The target is a DinB-like domain-containing protein from an unclassified Paenibacillus.

Target sequence: MKQLIFEYEKGYDLIMQAIENVSDEELNYKPTPEQWSIKQIIIHLGDSETVVINRMKRIIAEERPLLATMQQDLWTEKLDYSNLDHVPYLQLFKLLRSTMAEVLRGLSDDIFAKIGIHDELGEMTLSDVIQRYTAHVSGHVDQINGVRAAYRSEQFHGSRR

Its binding site is formed mostly by helices and loops, and is engaged by a helical minibinder of 63 residues.

Starting binder: SLEELIRRTRALIFDSPEAARELVRANAARLSPDEAREIVRRLNGRMSDEDMEEIERFLRRHQ

The site mixes acidic side chains (Glu34, Asp73, Glu120), basic ones (Arg55, Arg132) and rings (Trp36, His118, Tyr133, His136, His140). The structures and effects on binding described here are computed, so take them as plausible guesses rather than measurements. Each candidate is made from, and compared with, the best design so far, called the parent.

## Candidate 1: Arg8 and Arg42

The binder's substitutions are arginine 8 to histidine and arginine 42 to asparagine. Arg8, in helix 1, forms a salt bridge with target Glu120; Arg42, in helix 3, forms one with target Glu34.

Together they are predicted to weaken binding. No reliable bound arrangement emerges, though losing positive charge opposite these glutamates is a plausible cause.

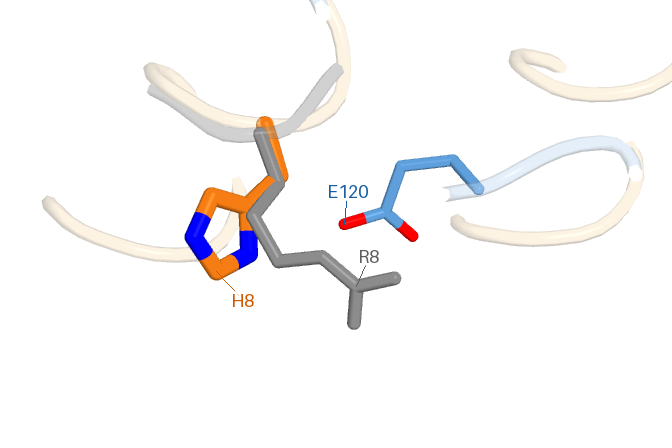
Arginine 8 to histidine near target Glu120, overlaid on the parent's pose, with the old side chain gray, the new one orange and the target blue. Each close-up shows one of several predicted models, with close polar atoms joined by dashes; the discussion ignores those that don't recur across predictions.

## Candidate 2: Asp15 and Arg42

Here aspartate 15 goes to arginine and arginine 42, the partner of target Glu34, to tyrosine. From helix 1, Asp15 makes a salt bridge with target Arg55, hydrogen bonds to His118 and Tyr133, and a backbone hydrogen bond to Arg132.

The pair is expected to reduce affinity, and the binder's placement becomes uncertain. An arginine facing target Arg55 would probably be repelled, but either substitution could be responsible.

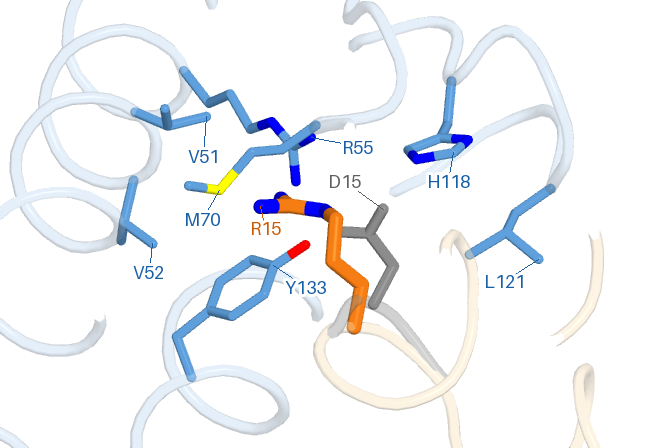
Aspartate 15 to arginine, overlaid on the parent's pose, near target Arg55, His118 and Tyr133.

## Candidate 3: Arg10 and Asp15

Arginine 10 changes to leucine and aspartate 15 to tryptophan. In helix 1, Arg10 forms salt bridges with target Glu34 and Asp73, while Asp15 pairs with target Arg55.

This is expected to hurt. The new contacts cannot be trusted, but neither hydrophobic replacement can pair with a charge, which may explain the loss.

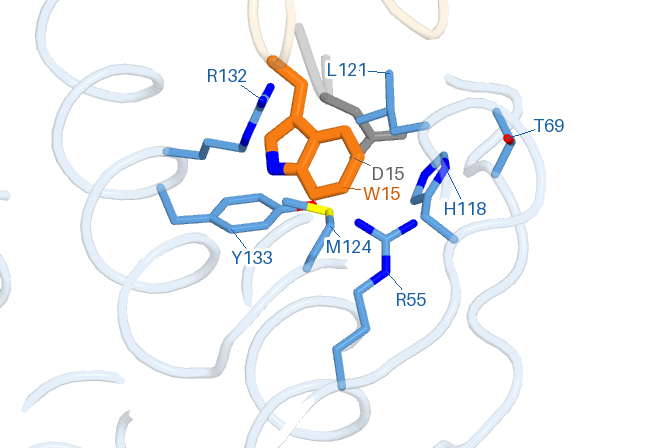
Aspartate 15 to tryptophan among target Arg55, His118, Arg132 and Tyr133.

## Candidate 4: Ser16

The only substitution is serine 16 to leucine, in the loop after helix 1, where the serine rests against target Leu121.

Binding is predicted to weaken, with no dependable docking. Leucine beside leucine sounds attractive, so the original contact offers no explanation; perhaps the small, polar serine suits this turn better.

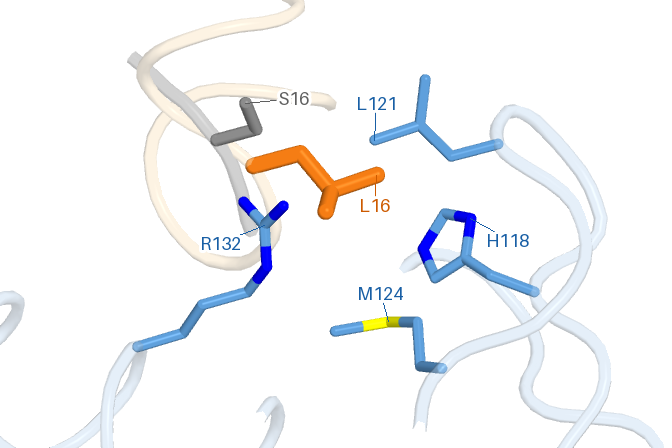
Serine 16 to leucine near target His118, Leu121, Met124 and Arg132.

## Candidate 5: Glu4

Changing glutamate 4 to arginine reverses a charge in helix 1, at a position with no lasting target contact.

Predicted affinity is essentially unchanged, and the parent stays. The arginine finds no steady partner either, presumably because it lies outside the interface.

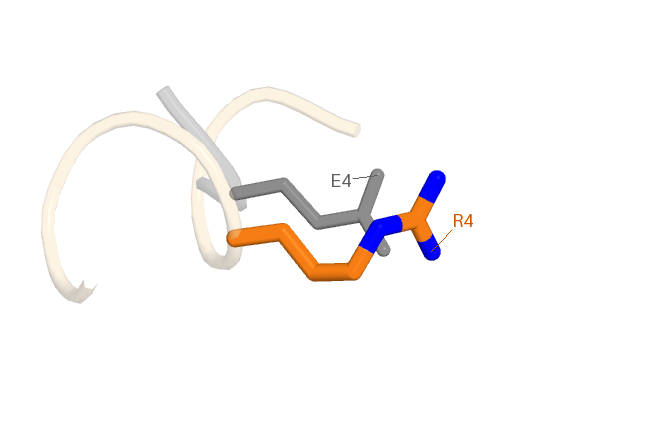
Glutamate 4 to arginine, with no target residue near enough to draw.

## Candidate 6: Phe14 and Ser32

This candidate takes phenylalanine 14 to valine and serine 32 to lysine. Phe14, in helix 1, nestles among target Ser48, Val52, Met70, Tyr133 and His136; the binder's Ser32 sits in a loop with no regular target partner.

The combination is expected to reduce affinity. The binding mode is unresolved, but valine is probably too short to fill the ring's space. An effect of the lysine cannot be excluded.

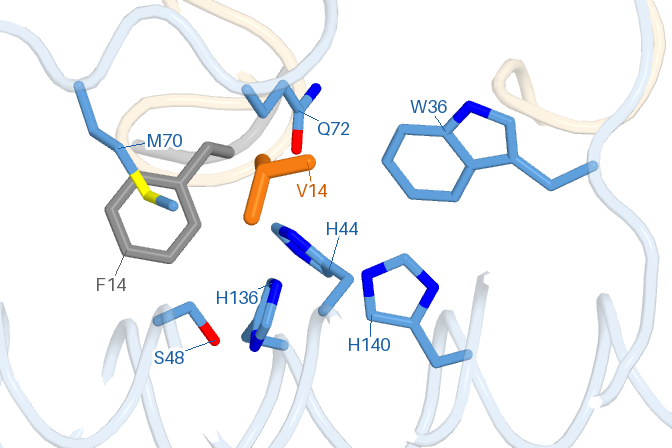
Phenylalanine 14 to valine, overlaid on the parent's pose, near target Ser48, Met70 and His136.

## Candidate 7: Arg42 and Gly45

Arginine 42 to lysine comes with glycine 45 to leucine. Arg42 pairs with target Glu34, and Gly45, in the loop after helix 3, makes a backbone hydrogen bond to target Gln143.

These substitutions are predicted to weaken binding and yield no convincing complex. Lysine keeps the charge, so one might suspect that the loop needs glycine's flexibility, although the effects are not separated.

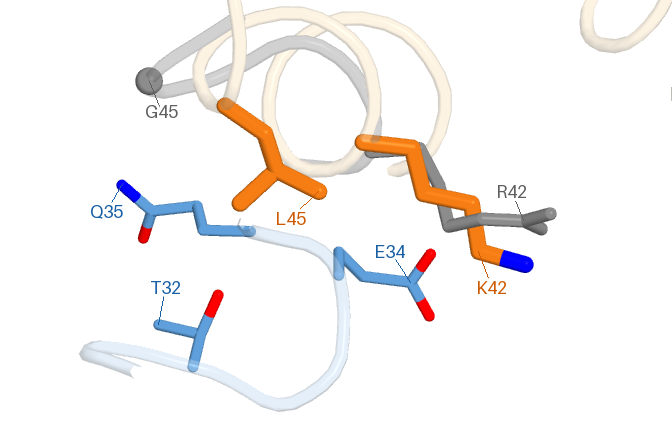
Glycine 45 to leucine and arginine 42 to lysine, overlaid on the parent's pose, near target Thr32, Glu34 and Gln35.

## Candidate 8: Asp15 and Asn44

Aspartate 15 goes to glutamine and asparagine 44 to tyrosine. Asp15 holds the salt bridge to target Arg55, whereas the loop residue Asn44 only grazes target Gln35.

The change is expected to hurt, leaving the binder without a clear placement. Glutamine can hydrogen bond but lacks the negative charge, a likely cost whatever the tyrosine contributes.

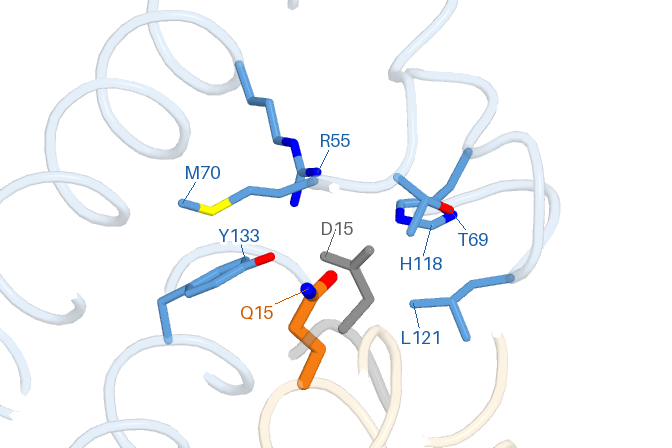
Aspartate 15 to glutamine beside target Arg55, His118 and Tyr133.

## Candidate 9: Phe14 and Arg46

Now phenylalanine 14 changes to leucine and arginine 46 to serine. Phe14 lies against target Met70, Tyr133 and His136; Arg46 reaches from its loop to lean on target Trp36 and pair with Asp73.

Affinity is expected to fall. No trustworthy geometry is available, but both replacements are smaller and may give up useful packing.

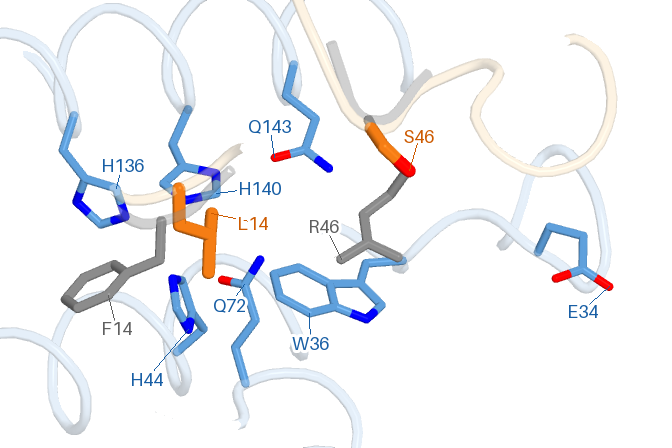
Phenylalanine 14 to leucine and arginine 46 to serine, overlaid on the parent's pose, near target Trp36, His136 and His140.

## Candidate 10: Ile13 and Asn44

The substitutions are isoleucine 13 to threonine, in helix 1, and asparagine 44 to leucine. The old residues merely brush target Gln72 and Gln35, respectively.

This pair is predicted to strengthen binding, and both are carried forward. Thr13 hydrogen bonds to target Gln72, and Leu44 settles against target Gln35. Firming up marginal contacts probably explains the gain, though neither substitution can take sole credit.

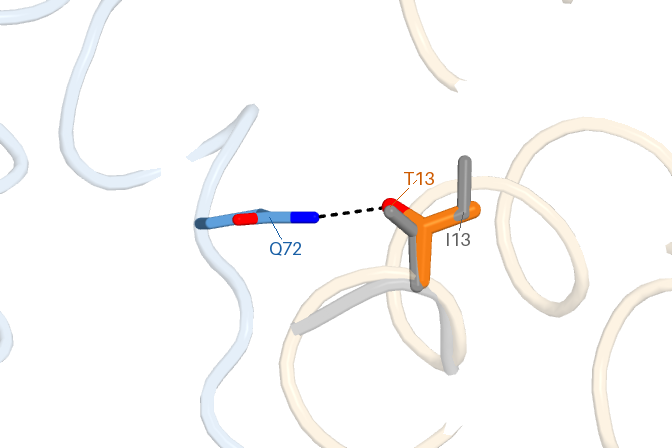
Isoleucine 13 to threonine beside target Gln72.

## Candidate 11: Arg46

Changing arginine 46 to phenylalanine replaces the loop residue that lies on target Trp36 and forms a salt bridge with Asp73.

The substitution is expected to enhance affinity, and this design becomes the parent. Phe46 keeps the Trp36 contact, while the binder's Thr13 and Phe14 gain backbone hydrogen bonds to target Arg132, against which its Pro17 now rests. Aromatic packing and these additions apparently outweigh the salt bridges lost here and between binder Arg42 and target Glu34.

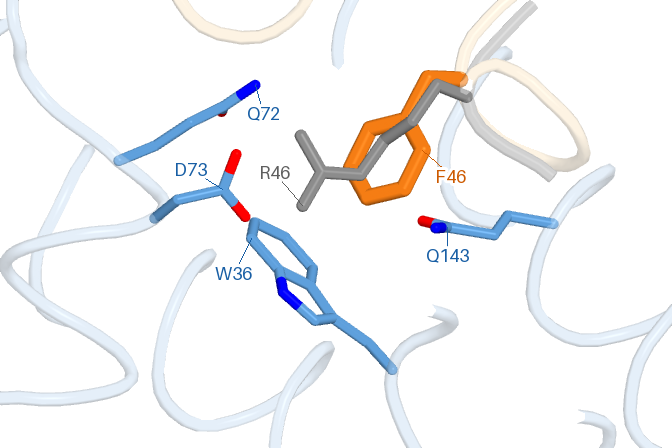
Arginine 46 to phenylalanine near target Trp36, Gln72, Asp73 and Gln143.

## Candidate 12: Ala11

Alanine 11 changes to methionine in helix 1, where the alanine lightly touches the target stretch from Thr69 to Gln72.

This is predicted to weaken binding greatly. The binder cannot be placed with confidence; most likely the helix passes too close to the target to accommodate a long side chain.

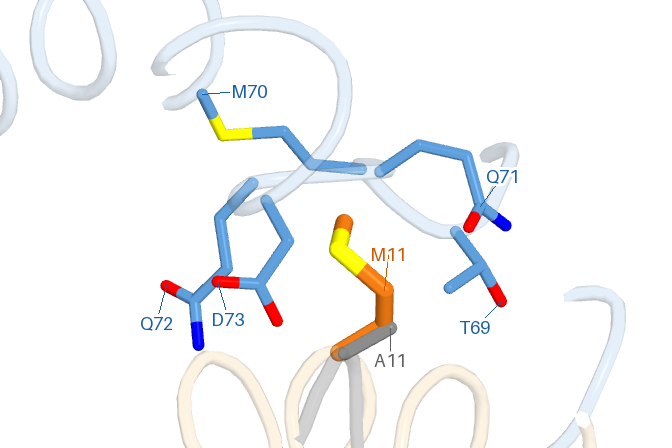
Alanine 11 to methionine, overlaid on the parent's pose, against target Thr69 through Asp73.

## Candidate 13: Phe14

Phenylalanine 14 goes to aspartate. In this parent, the ring contacts target His44, Ser48, Met70, Tyr133 and His136.

A large reduction in affinity is expected. Asp14 hydrogen bonds to target His44, His136 and His140, but the binder loses Thr13's bonds to target Gln72 and Arg132, along with Pro17's packing. The new bonds probably cannot repay the cost of removing the ring and partly burying a charge.

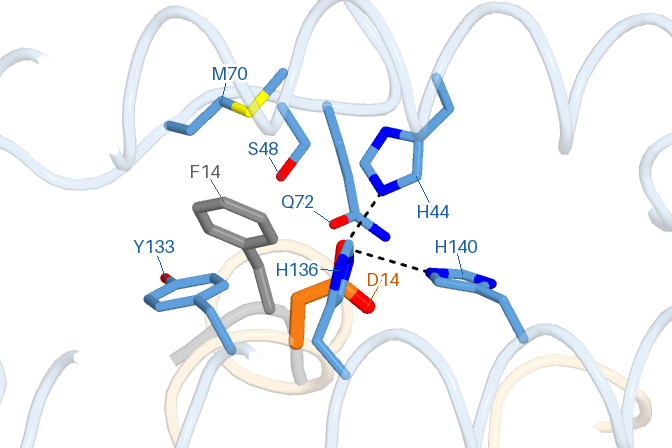
Phenylalanine 14 to aspartate among target His44, Tyr133, His136 and His140.

## Candidate 14: Leu12 and Arg41

Leucine 12 to lysine is combined with arginine 41 to tyrosine. Leu12, in helix 1, lies against target Glu120; Arg41, in helix 3, forms a salt bridge with target Glu34.

The pair is expected to hurt badly, and the bound arrangement is uncertain. Although lysine could in principle pair with Glu120, losing the leucine's packing, the arginine's salt bridge or both seems to matter more.

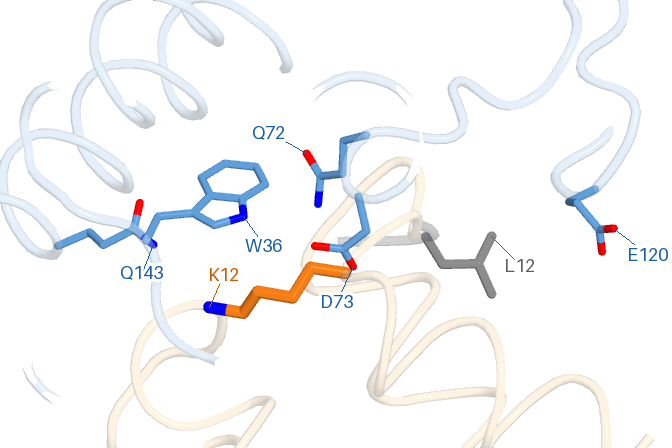
Leucine 12 to lysine, overlaid on the parent's pose, with target residues including Gln72 and Glu120.

## Candidate 15: Asp15 and Ala29

Aspartate 15 changes to glutamate and alanine 29 to serine. Asp15 still engages target Arg55, His118, Arg132 and Tyr133, while Ala29, in binder helix 2, has no persistent target contact.

These substitutions are expected to help, and both pass into the parent. Glu15 keeps the Arg55 salt bridge and the bonds to His118 and Arg132, trading the Tyr133 hydrogen bond for packing against target Tyr133 and Leu121. Binder Phe14 shifts from target His44 toward Gly139, His140 and Gln143, and binder Thr13 loses its hydrogen bonds to the target. Since Ser29 stays out of the interface, the longer acid is the likelier cause, though it is not tested alone.

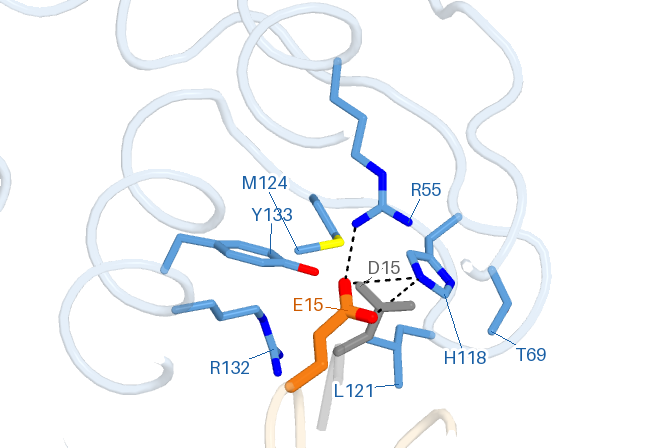
Aspartate 15 to glutamate among target Arg55, His118, Leu121 and Tyr133.

## Candidate 16: Phe14 and Ser16

Phenylalanine 14 to aspartate is paired with serine 16 to leucine. Phe14 now sits against target His136, Gly139, His140 and Gln143, and Ser16 against target Leu121.

Binding is predicted to weaken sharply. Asp14 again hydrogen bonds to target His44, His136 and His140, and Leu16 maintains contact with Leu121. Each substitution is unfavorable alone in an earlier parent, so both may contribute.

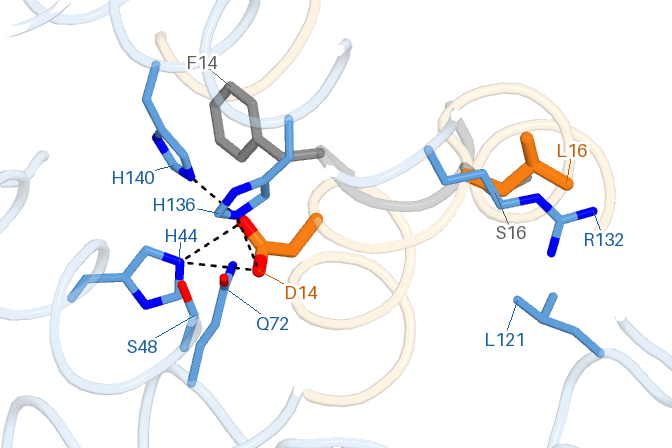
Phenylalanine 14 to aspartate and serine 16 to leucine, near target His44, Leu121, His136 and His140.

## The resulting design

Candidate 15 is the best overall, carrying Thr13, Glu15, Ser29, Leu44 and Phe46. It is predicted to bind far better than the starting design, with moderate confidence in the modelled interface.

Final binder: SLEELIRRTRALTFESPEAARELVRANASRLSPDEAREIVRRLLGFMSDEDMEEIERFLRRHQ

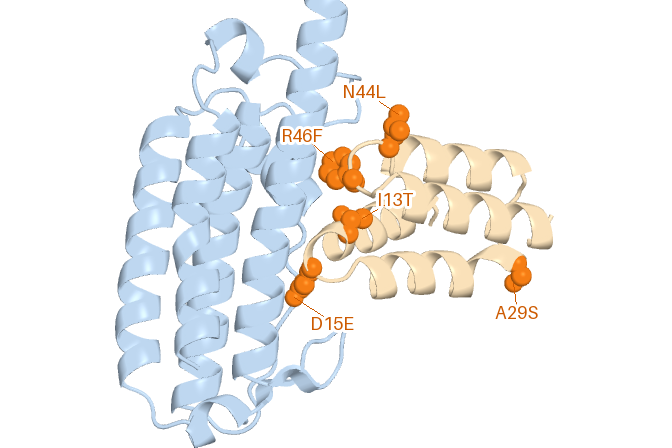
The final complex, with the target pale blue, the binder pale orange and the substituted side chains as orange spheres.

## What this target wants

The predictions favor an interface carried by binder helix 1, with phenylalanine at 14 against target His136 and an acid at 15, apparently best as glutamate, facing target Arg55. Nearby, they favor keeping binder Ala11 and Ser16 small.

In the loop after helix 3, they favor an aromatic ring at 46 against target Trp36, even at the cost of a salt bridge. Binder Thr13 and Leu44 are supported as a pair. The case for keeping Leu12, Gly45 and the arginines at 8, 10, 41 and 42, which face the target's acids, rests on combined substitutions and is less certain.

The changes to avoid, by these predictions, are added bulk at binder positions 11 or 16, a smaller or charged residue at 14, and loss of the negative charge at 15.